An antibody Fv against a polymer-forming cytoskeletal protein

The starting design is an antibody Fv that sits mainly across the strands of a polymer-forming cytoskeletal protein from Methanosarcinales. All structures and binding outcomes here are computed predictions, not measurements.

Target: METEYIKKHPASDTFIIKRRSFFDKDVILTGNVIVGAGSDFWGDLIVEGDIELGKGSIVKGSITAKNAIIGPNCNIGGNVKVTGNLVLLDGSDITGLAKAEGNMTIRPHVVARATECAGDIEIMGKTDIKSIRSGRKVIARRS

Starting design: VH: DVQLKQSGPGLVQPSQSLSITCTVSGFSFTNYEDHWVRQSPGKGLEWLGVIWSKGKTKYNAAFISRLTISKDNSKSQVFFKMNSLQANDTGIYYCGRRQLASYRIYWGQGTSVTVSS VL: DIQMTQTTSSLSASLGDRVTISCRASQDSEYPLNWYQQKPDGTVKLLIYYDSIVVSGVPSRFSGSGSGTDYSLTISNLEQEDIATYFCQQRDVSRLTFGGGTKLEIK

Folding the sequences together gives this model.
């Protein structure tokens, strides 16, 4: 789906959402997604492929994707659930559960109620996470 | 760990072709892109082209007439071929792999290419 | 197309100095900015990704800042091993775009 705010790059099967876009309903895309910085989603963000969420973006609902990178200082009101790997960049705040079937990387100052993955969890620096569960190992590093 | 290993000749005579093979190991994603860049004296870093995991390519317009990027997924290899090399094509050539939901590009060690007369 | 400009092509500073290297994009983009270090032997190393995030293992004297079109790399307390050329880099969905580089030398 292409609109004034959503453009598709066919060779990479990637939807590009302009920075500072606003969506008051669920966004459902059947490819990969790059979300421009400071975008605001009142519903869920449902991505069939991989997603890169631009810094400072707000998703009041939940995110589902294959693999995901959550940009710095993003706020997610629901859960983030991926079937692959999840990267949470500095200062991201997830009210609910961050879940990955692969590996998870958690950068400094990330806040989450719970993180859970089937693979390894790598935590860099100080975070505020109430519950951490890994199917393999948890590796803590000073960043 | 993801590693990109480059092979190919370092010395090329004018008007000949350059071929570089980039072999990728330790990478488990199916949705990725492989870029090629070079650094030459006086020009800094210059993007040459990309091949996506599905096989589509895009080239820098300045090189499109003489550059071909291809791959063999069964061997995890990406191939770079550039024809009609001249002295100003001297430089260091790099392959780099990125997956969209990753924070970095993994670079090969570089292939130093000298075009001698 | 986005063009990346590093207006300072060469910079000399003394050991212990605080050095700032600037990078400007021709327009705002959807894509984060990275900083690379190229040592004199040609090796290229990612220092900063996503505008300001320092790669694990990079000395804490390196920092990145900026947003929109204006970005900076700062090296506090300059050391001899920091002799290198520094490049900013941004990509759109199909290409990588590099700044022209800033060569850093010690007086």
């Amino acid at each position: 789906m292409e609109t004034e705010y959503i453009k598709k790059h066919p060779a990479s099967d990637t939807f590009i959402i302009k920075r500072r876009s606003f969506f008051d309903k669920d966004v459902i895309l059947t490819g990969n997604v790059i979300v421009g910085a400071g975008s605001d989603f009142w519903g869920d963000l449902i991505v069939e492929g991989d997603i890169e969420l631009g810094k400072g973006s707000i998703v009041k609902g939940s995110i589902t994707a294959k693999n995901a990178i959550i940009g710095p200082n993003c706020n997610i009101g629901g859960n983030v659930k991926v079937t692959g790997n999840l990267v949470l960049l500095d200062g991201s705040d997830i009210t609910g559960l961050a879940k990955a079937e692969g590996n998870m990387t958690i950068r400094p100052h990330v806040v989450a109620r719970a993180t859970e993955c089937a693979g390894d969890i790598e935590i860099m620096g100080k975070t505020d996470i109430k519950s951490i569960r890994s199917g393999r190992k948890v590796i803590a590093r000073r960043s | 760990d993801v590693q990109l290993k480059q092979s190919g000749p370092g010395l090329v005579q004018p008007s000949q072709s350059l071929s570089i093979t980039c072999t990728v190991s330790g990478f488990s994603f199916t949705n990725y892109e492989d870029h090629w860049v070079r650094q030459s004296p006086g020009k800094g870093l210059e993007w040459l082209g990309v091949i996506w995991s599905k096989g589509k390519t895009k080239y820098n317009a300045a090189f499109i007439s003489r550059l071909t990027i291809s791959k063999d997924n069964s061997k995890s290899q990406v191939f770079f071929k550039m024809n009609s090399l001249q002295a100003n094509d001297t430089g260091i050539y790099y392959c780099g792999r990125r997956q969209l939901a990753s924070y970095r590009i993994y670079w090969g060690q570089g292939t130093s290419v000298t075009v001698s007369s | 197309d986005i063009q990346m400009t590093q207006t300072t092509s060469s910079l000399s500073a003394s050991l212990g100095d605080r050095v700032t290297i600037s990078c400007r994009a021709s327009q705002d983009s959807e894509y984060p900015l990275n900083w690379y270090q190229q040592k004199p032997d040609g090796t290229v190393k990612l220092l900063i990704y996503y505008d300001s995030i320092v790669v694990s293992g990079v000395p804490s004297r390196f920092s990145g800042s900026g947003s929109g079109t204006d970005y900076s790399l700062t090296i506090s307390n300059l050391e001899q091993e920091d002799i290198a050329t520094y490049f900013c880099q941004q990509r759109d969905v199909s290409r990588l775009t590099f700044g022209g580089g800033t060569k850093l030398e010690i007086k």

Antibody residues carry H: or L: for the heavy or light chain, each numbered sequentially; target residues have no prefix. In CDR-H3, H:Leu100 rests against Asn32, Ile34, Asp50 and Glu52. CDR-L1 meets Arg19, while CDR-L2 covers Pro72 and Leu89 and pairs L:Asp51 with Lys55. Each mutant is compared with the parent sequence, the best design so far.

1. With tyrosine in place of both H:Leu100 and L:Asp51, and isoleucine in place of L:Tyr49, does the mutant retain less affinity? Prediction: Yes, far less. H:Tyr100 shifts from Ile34, Asp50 and Glu52 toward Ser12 and Thr14. The Lys55 salt bridge disappears, and L:Ile49, in the framework, loses Leu89.

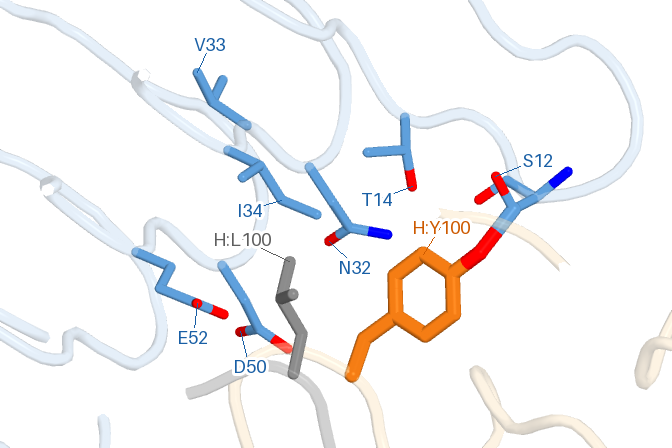
Tyrosine (orange) in place of H:Leu100 (gray), with target residues including Ser12, Thr14 and Asn32 in blue. The close-ups each come from a single predicted structure, whose polar contacts are dashed; the text counts only contacts that most of the models share.

2. Is affinity gained or lost with aspartate in place of H:Phe29, leucine in place of H:Ala101 and proline in place of L:Asp51? Prediction: Much is lost. H:Asp29 gives up the ring's packing against Asn67 and Asn85, the bulkier H:Leu101 moves toward Asp50, and proline cannot pair with Lys55.

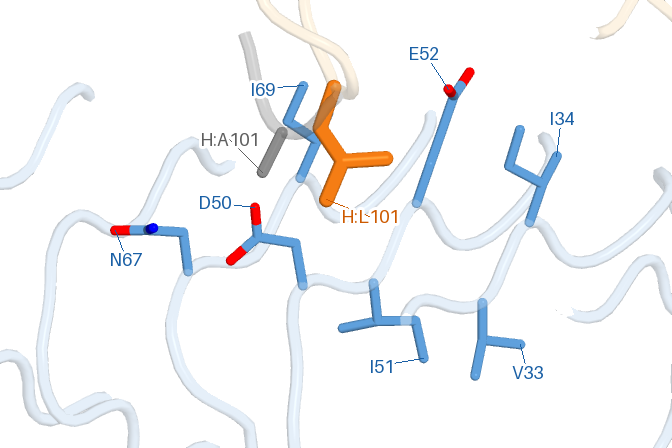
Leucine in place of H:Ala101, with Asp50, Glu52, Asn67 and Ile69.

3. Is binding compromised by asparagine in place of H:Phe29 and leucine in place of both H:Gln99 and L:Tyr50? Prediction: Yes, severely. L:Leu50 keeps Pro72 but loses Lys55 and Leu89, and H:Asn29 only grazes Asn67. Neither residue at H:99 engages the target, so the missing rings seem the likelier cause.

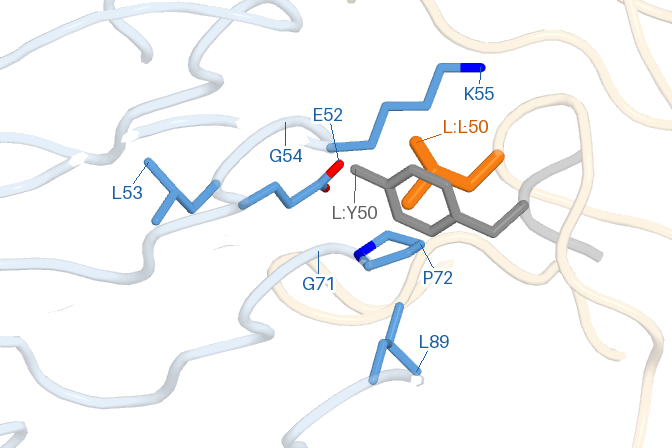
Leucine in place of L:Tyr50, with Lys55, Pro72 and Leu89.

4. Do asparagine in place of H:Lys56 and phenylalanine in place of both H:Leu100 and L:Tyr31 improve binding, or are they a liability? Prediction: They improve it, and this becomes the parent sequence. H:Phe100 keeps leucine's partners and adds Thr14 and Ile51, perhaps filling the site better. H:Asn56 and L:Phe31 preserve the contacts with Ala11 and Ile34, respectively.

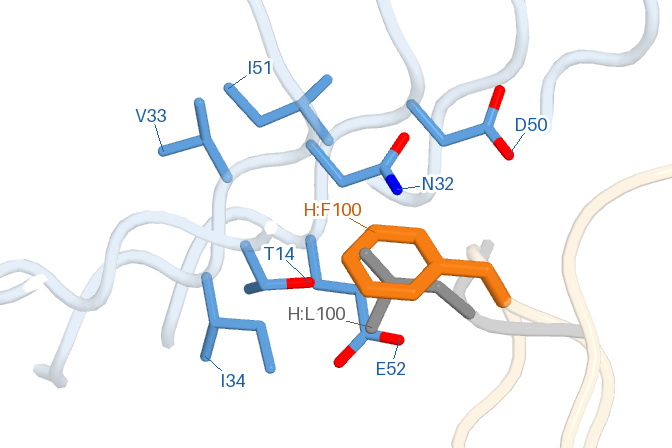
Phenylalanine in place of H:Leu100, with Thr14, Ile34 and Ile51.

5. Which binds more tightly, the parent sequence or a mutant with glutamine in place of H:Tyr103, phenylalanine in place of L:Asp28 and asparagine in place of L:Asp51? Prediction: The parent, by far. In CDR-H3, H:Gln103 trades packing against Glu52, Ile69 and Leu89 for a hydrogen bond to Glu52. Removing the aspartates breaks the salt bridges to Arg19 and Lys55.

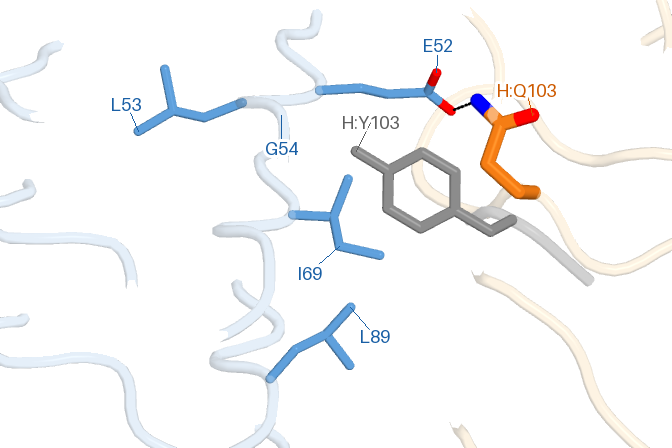
Glutamine in place of H:Tyr103, with Glu52, Ile69 and Leu89.

6. Is less affinity retained with isoleucine in place of both H:Phe100 and L:Val93, and phenylalanine in place of L:Tyr50? Prediction: No, the mutant holds more and is carried forward. L:Phe50 loses a hydrogen bond to the Lys55 backbone but picks up Ile69 and Leu89, plausible partners for a nonpolar ring. H:Ile100 keeps most of phenylalanine's contacts, and L:Ile93 in CDR-L3 adds Thr14.

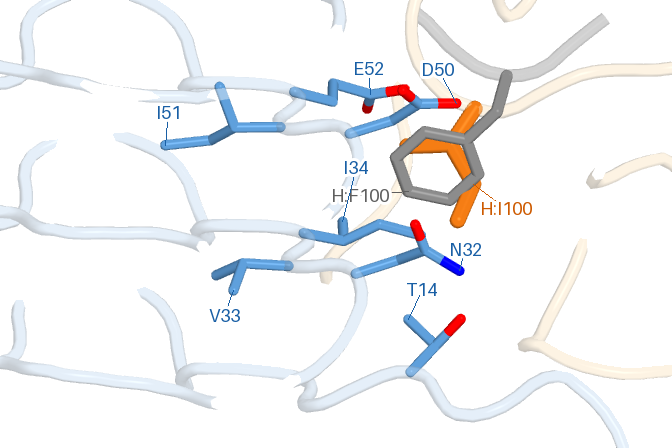
Isoleucine in place of H:Phe100, with Thr14, Asn32 and Ile34.

7. Does the antibody gain or lose affinity with serine in place of H:Gln99, asparagine in place of L:Pro32 and tyrosine in place of L:Ser56? Prediction: It gains, giving a new parent sequence. L:Asn32 hydrogen-bonds to Glu52, which proline only brushed, and the larger L:Tyr56 in CDR-L2 reaches Arg141 as well as Met124. Either could help; H:Ser99 remains peripheral.

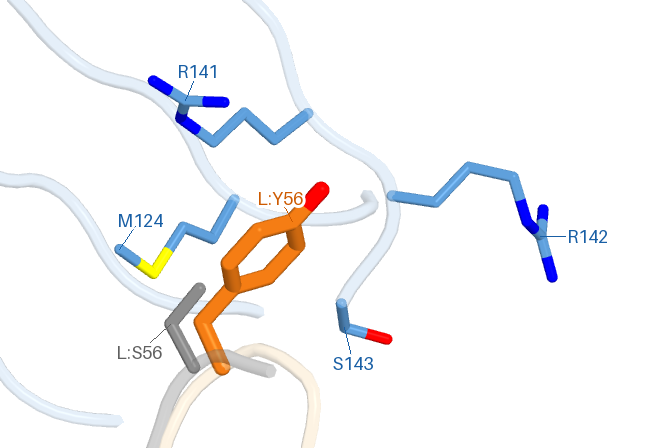
Tyrosine in place of L:Ser56, with Met124 and Arg141.

8. Do histidine in place of both H:Phe29 and H:Ile100, and serine in place of H:Asn56, compromise binding? Prediction: Yes, binding weakens. Of isoleucine's partners, the more polar H:His100 keeps only Asp50, and H:His29 loses Asn67. H:Ser56, like asparagine, just skims Ala11.

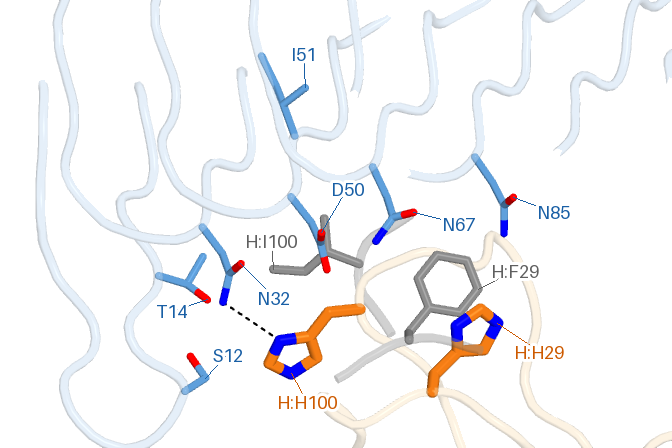
Histidine in place of H:Ile100 and H:Phe29, with Asn32, Asp50, Asn67 and Asn85.

9. Are tyrosine in place of H:Trp52, serine in place of L:Asp28 and phenylalanine in place of L:Tyr49 an improvement or a liability? Prediction: Neither; binding is about the same, and the parent sequence stays. H:Tyr52 in CDR-H2 keeps Ala11 and Ser12 and adds His9, while L:Phe49 keeps Leu89. The Arg19 salt bridge vanishes, suggesting that it is dispensable or its loss is offset.

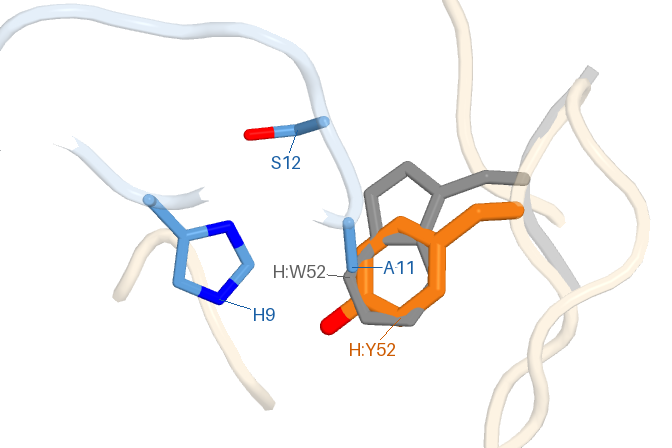
Tyrosine in place of H:Trp52, with His9, Ala11 and Ser12.

10. Which holds the target more tightly, the parent sequence or a mutant with isoleucine in place of L:Asp51, valine in place of L:Tyr56 and tyrosine in place of L:Arg91? Prediction: The parent does. L:Ile51 has no charge to offer Lys55, and the short L:Val56 misses Arg141. Position L:91 makes little contact either way.

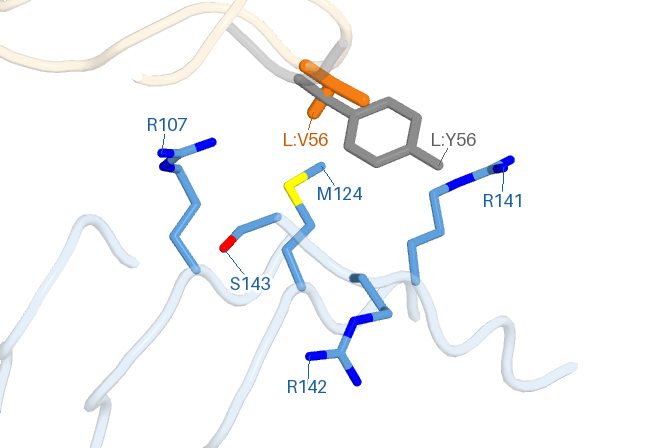
Valine in place of L:Tyr56, with Met124 and Arg141.

11. Does affinity fall with methionine in place of H:Lys54, tyrosine in place of H:Ile100 and tryptophan in place of L:Val54? Prediction: Yes, steeply. H:Tyr100 keeps only Asn32 and Asp50; as in mutant 1, its hydroxyl may be hard to accommodate. H:Met54 loses only glancing contacts, and L:Trp54 preserves the backbone hydrogen bond to Arg107.

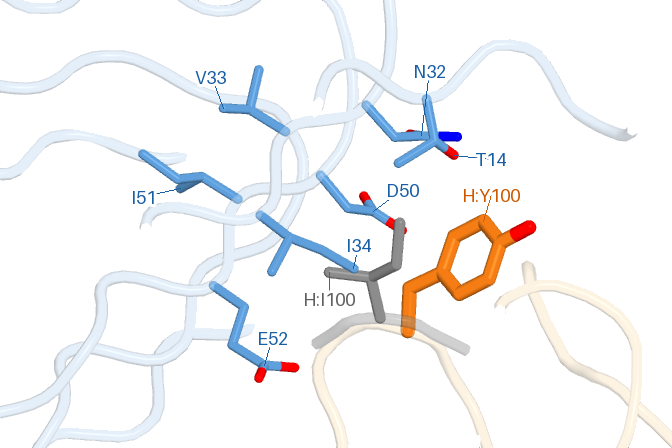
Tyrosine in place of H:Ile100, with Asn32, Ile34 and Asp50.

12. Is affinity gained or lost with tyrosine in place of L:Phe31, leucine in place of L:Ile53 and glycine in place of L:Tyr56? Prediction: It is lost. Glycine has no side chain to lay against Met124 and Arg141, a plausible cost. L:Leu53 exchanges Arg107 for Leu89, while L:31 stays at the margin.

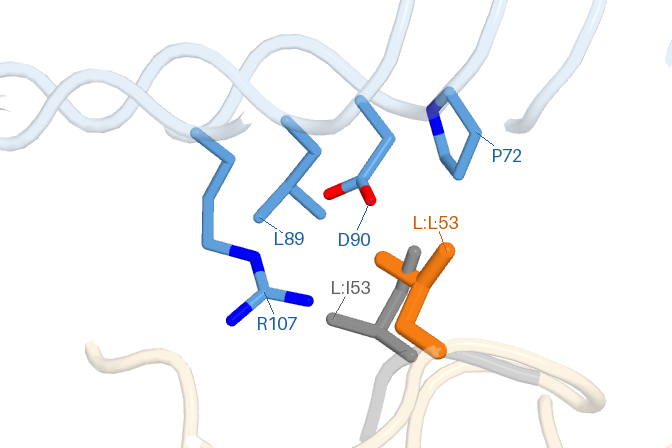
Leucine in place of L:Ile53, with Pro72, Leu89, Asp90 and Arg107.

13. Is binding compromised by glutamate in place of L:Asp28, leucine in place of L:Asn32 and tryptophan in place of L:Phe50? Prediction: Yes, it is. L:Glu28 and L:Trp50 keep their predecessors' partners, but L:Leu32 cannot hydrogen-bond to Glu52. That may explain the decline, along with a lost bond from the L:Gly66 backbone to Lys55.

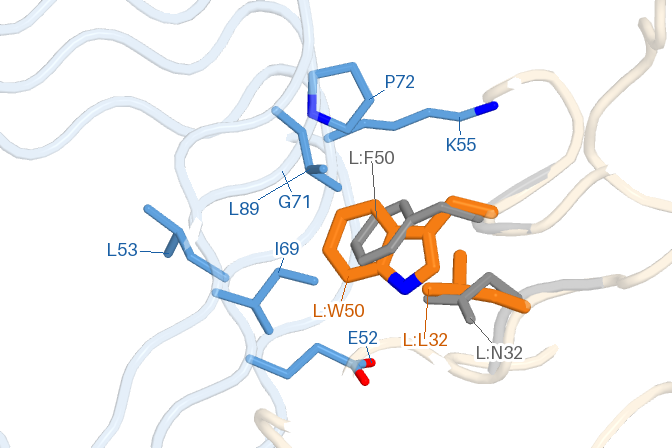
Tryptophan in place of L:Phe50 and leucine in place of L:Asn32, with Glu52, Ile69 and Pro72.

14. Do leucine in place of H:Ile100, arginine in place of L:Ser29 and asparagine in place of L:Tyr56 improve binding, or are they a liability? Prediction: They are a liability. Leucine, branched differently from isoleucine, loses Thr14 and Asn32. L:Arg29 drops the backbone hydrogen bond to Arg19, and L:Asn56 falls short of Arg141.

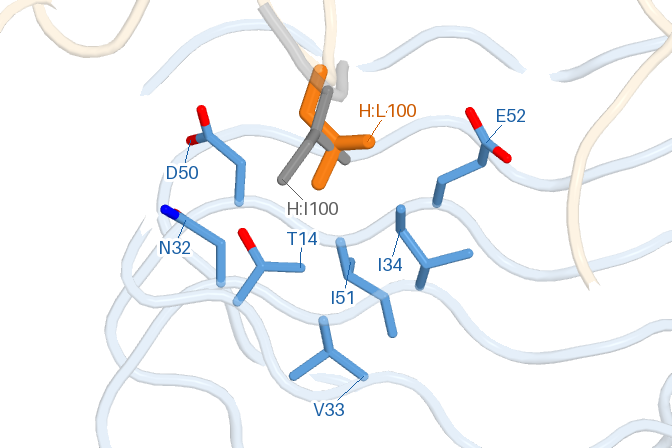
Leucine in place of H:Ile100, with Thr14, Asn32 and Ile34.

15. Which binds more tightly, the parent sequence or a mutant with phenylalanine in place of H:Ile100, tyrosine in place of L:Phe50 and proline in place of L:Ile93? Prediction: The parent, by a wide margin. H:Phe100 loses Thr14 and Ile34, L:Tyr50 loses Ile69 while bonding to the Leu53 backbone, and L:Pro93 swaps Ile16 for Ile34. Phenylalanine packs broadly in mutant 4, so its fit probably depends on its neighbours.

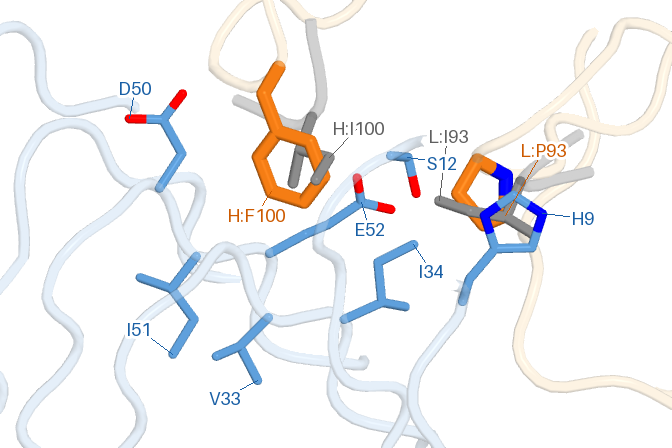
Phenylalanine in place of H:Ile100 and proline in place of L:Ile93, with His9, Ile34 and Asp50.

The best design is mutant 7, predicted to bind far better than the start. It carries forward H:Asn56, H:Ser99, H:Ile100, L:Phe31, L:Asn32, L:Phe50, L:Tyr56 and L:Ile93.

Final design: VH: DVQLKQSGPGLVQPSQSLSITCTVSGFSFTNYEDHWVRQSPGKGLEWLGVIWSKGNTKYNAAFISRLTISKDNSKSQVFFKMNSLQANDTGIYYCGRRSIASYRIYWGQGTSVTVSS VL: DIQMTQTTSSLSASLGDRVTISCRASQDSEFNLNWYQQKPDGTVKLLIYFDSIVVYGVPSRFSGSGSGTDYSLTISNLEQEDIATYFCQQRDISRLTFGGGTKLEIK

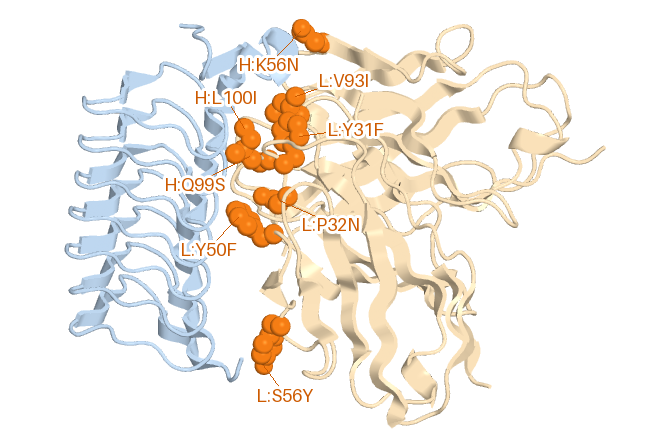
The final complex, with the target pale blue, the antibody pale orange and side chains that differ from the start as orange spheres.

What does this target want from a binder? Because the mutations come in groups, each position's share is an inference. The predictions favor well-fitted nonpolar side chains: isoleucine at H:100 against Thr14, Asn32, Ile34 and Ile51, phenylalanine at L:50 over Ile69, Pro72 and Leu89, and isoleucine at L:93 beside His9 and Ile16. Around these they favor aspartate at L:51 for Lys55, a hydrogen-bond donor at L:32 for Glu52, and tyrosine at L:56 spanning Met124 and Arg141. They disfavor tyrosine or histidine at H:100, uncharged residues at L:51, smaller residues at L:56, and polar replacements for H:Phe29.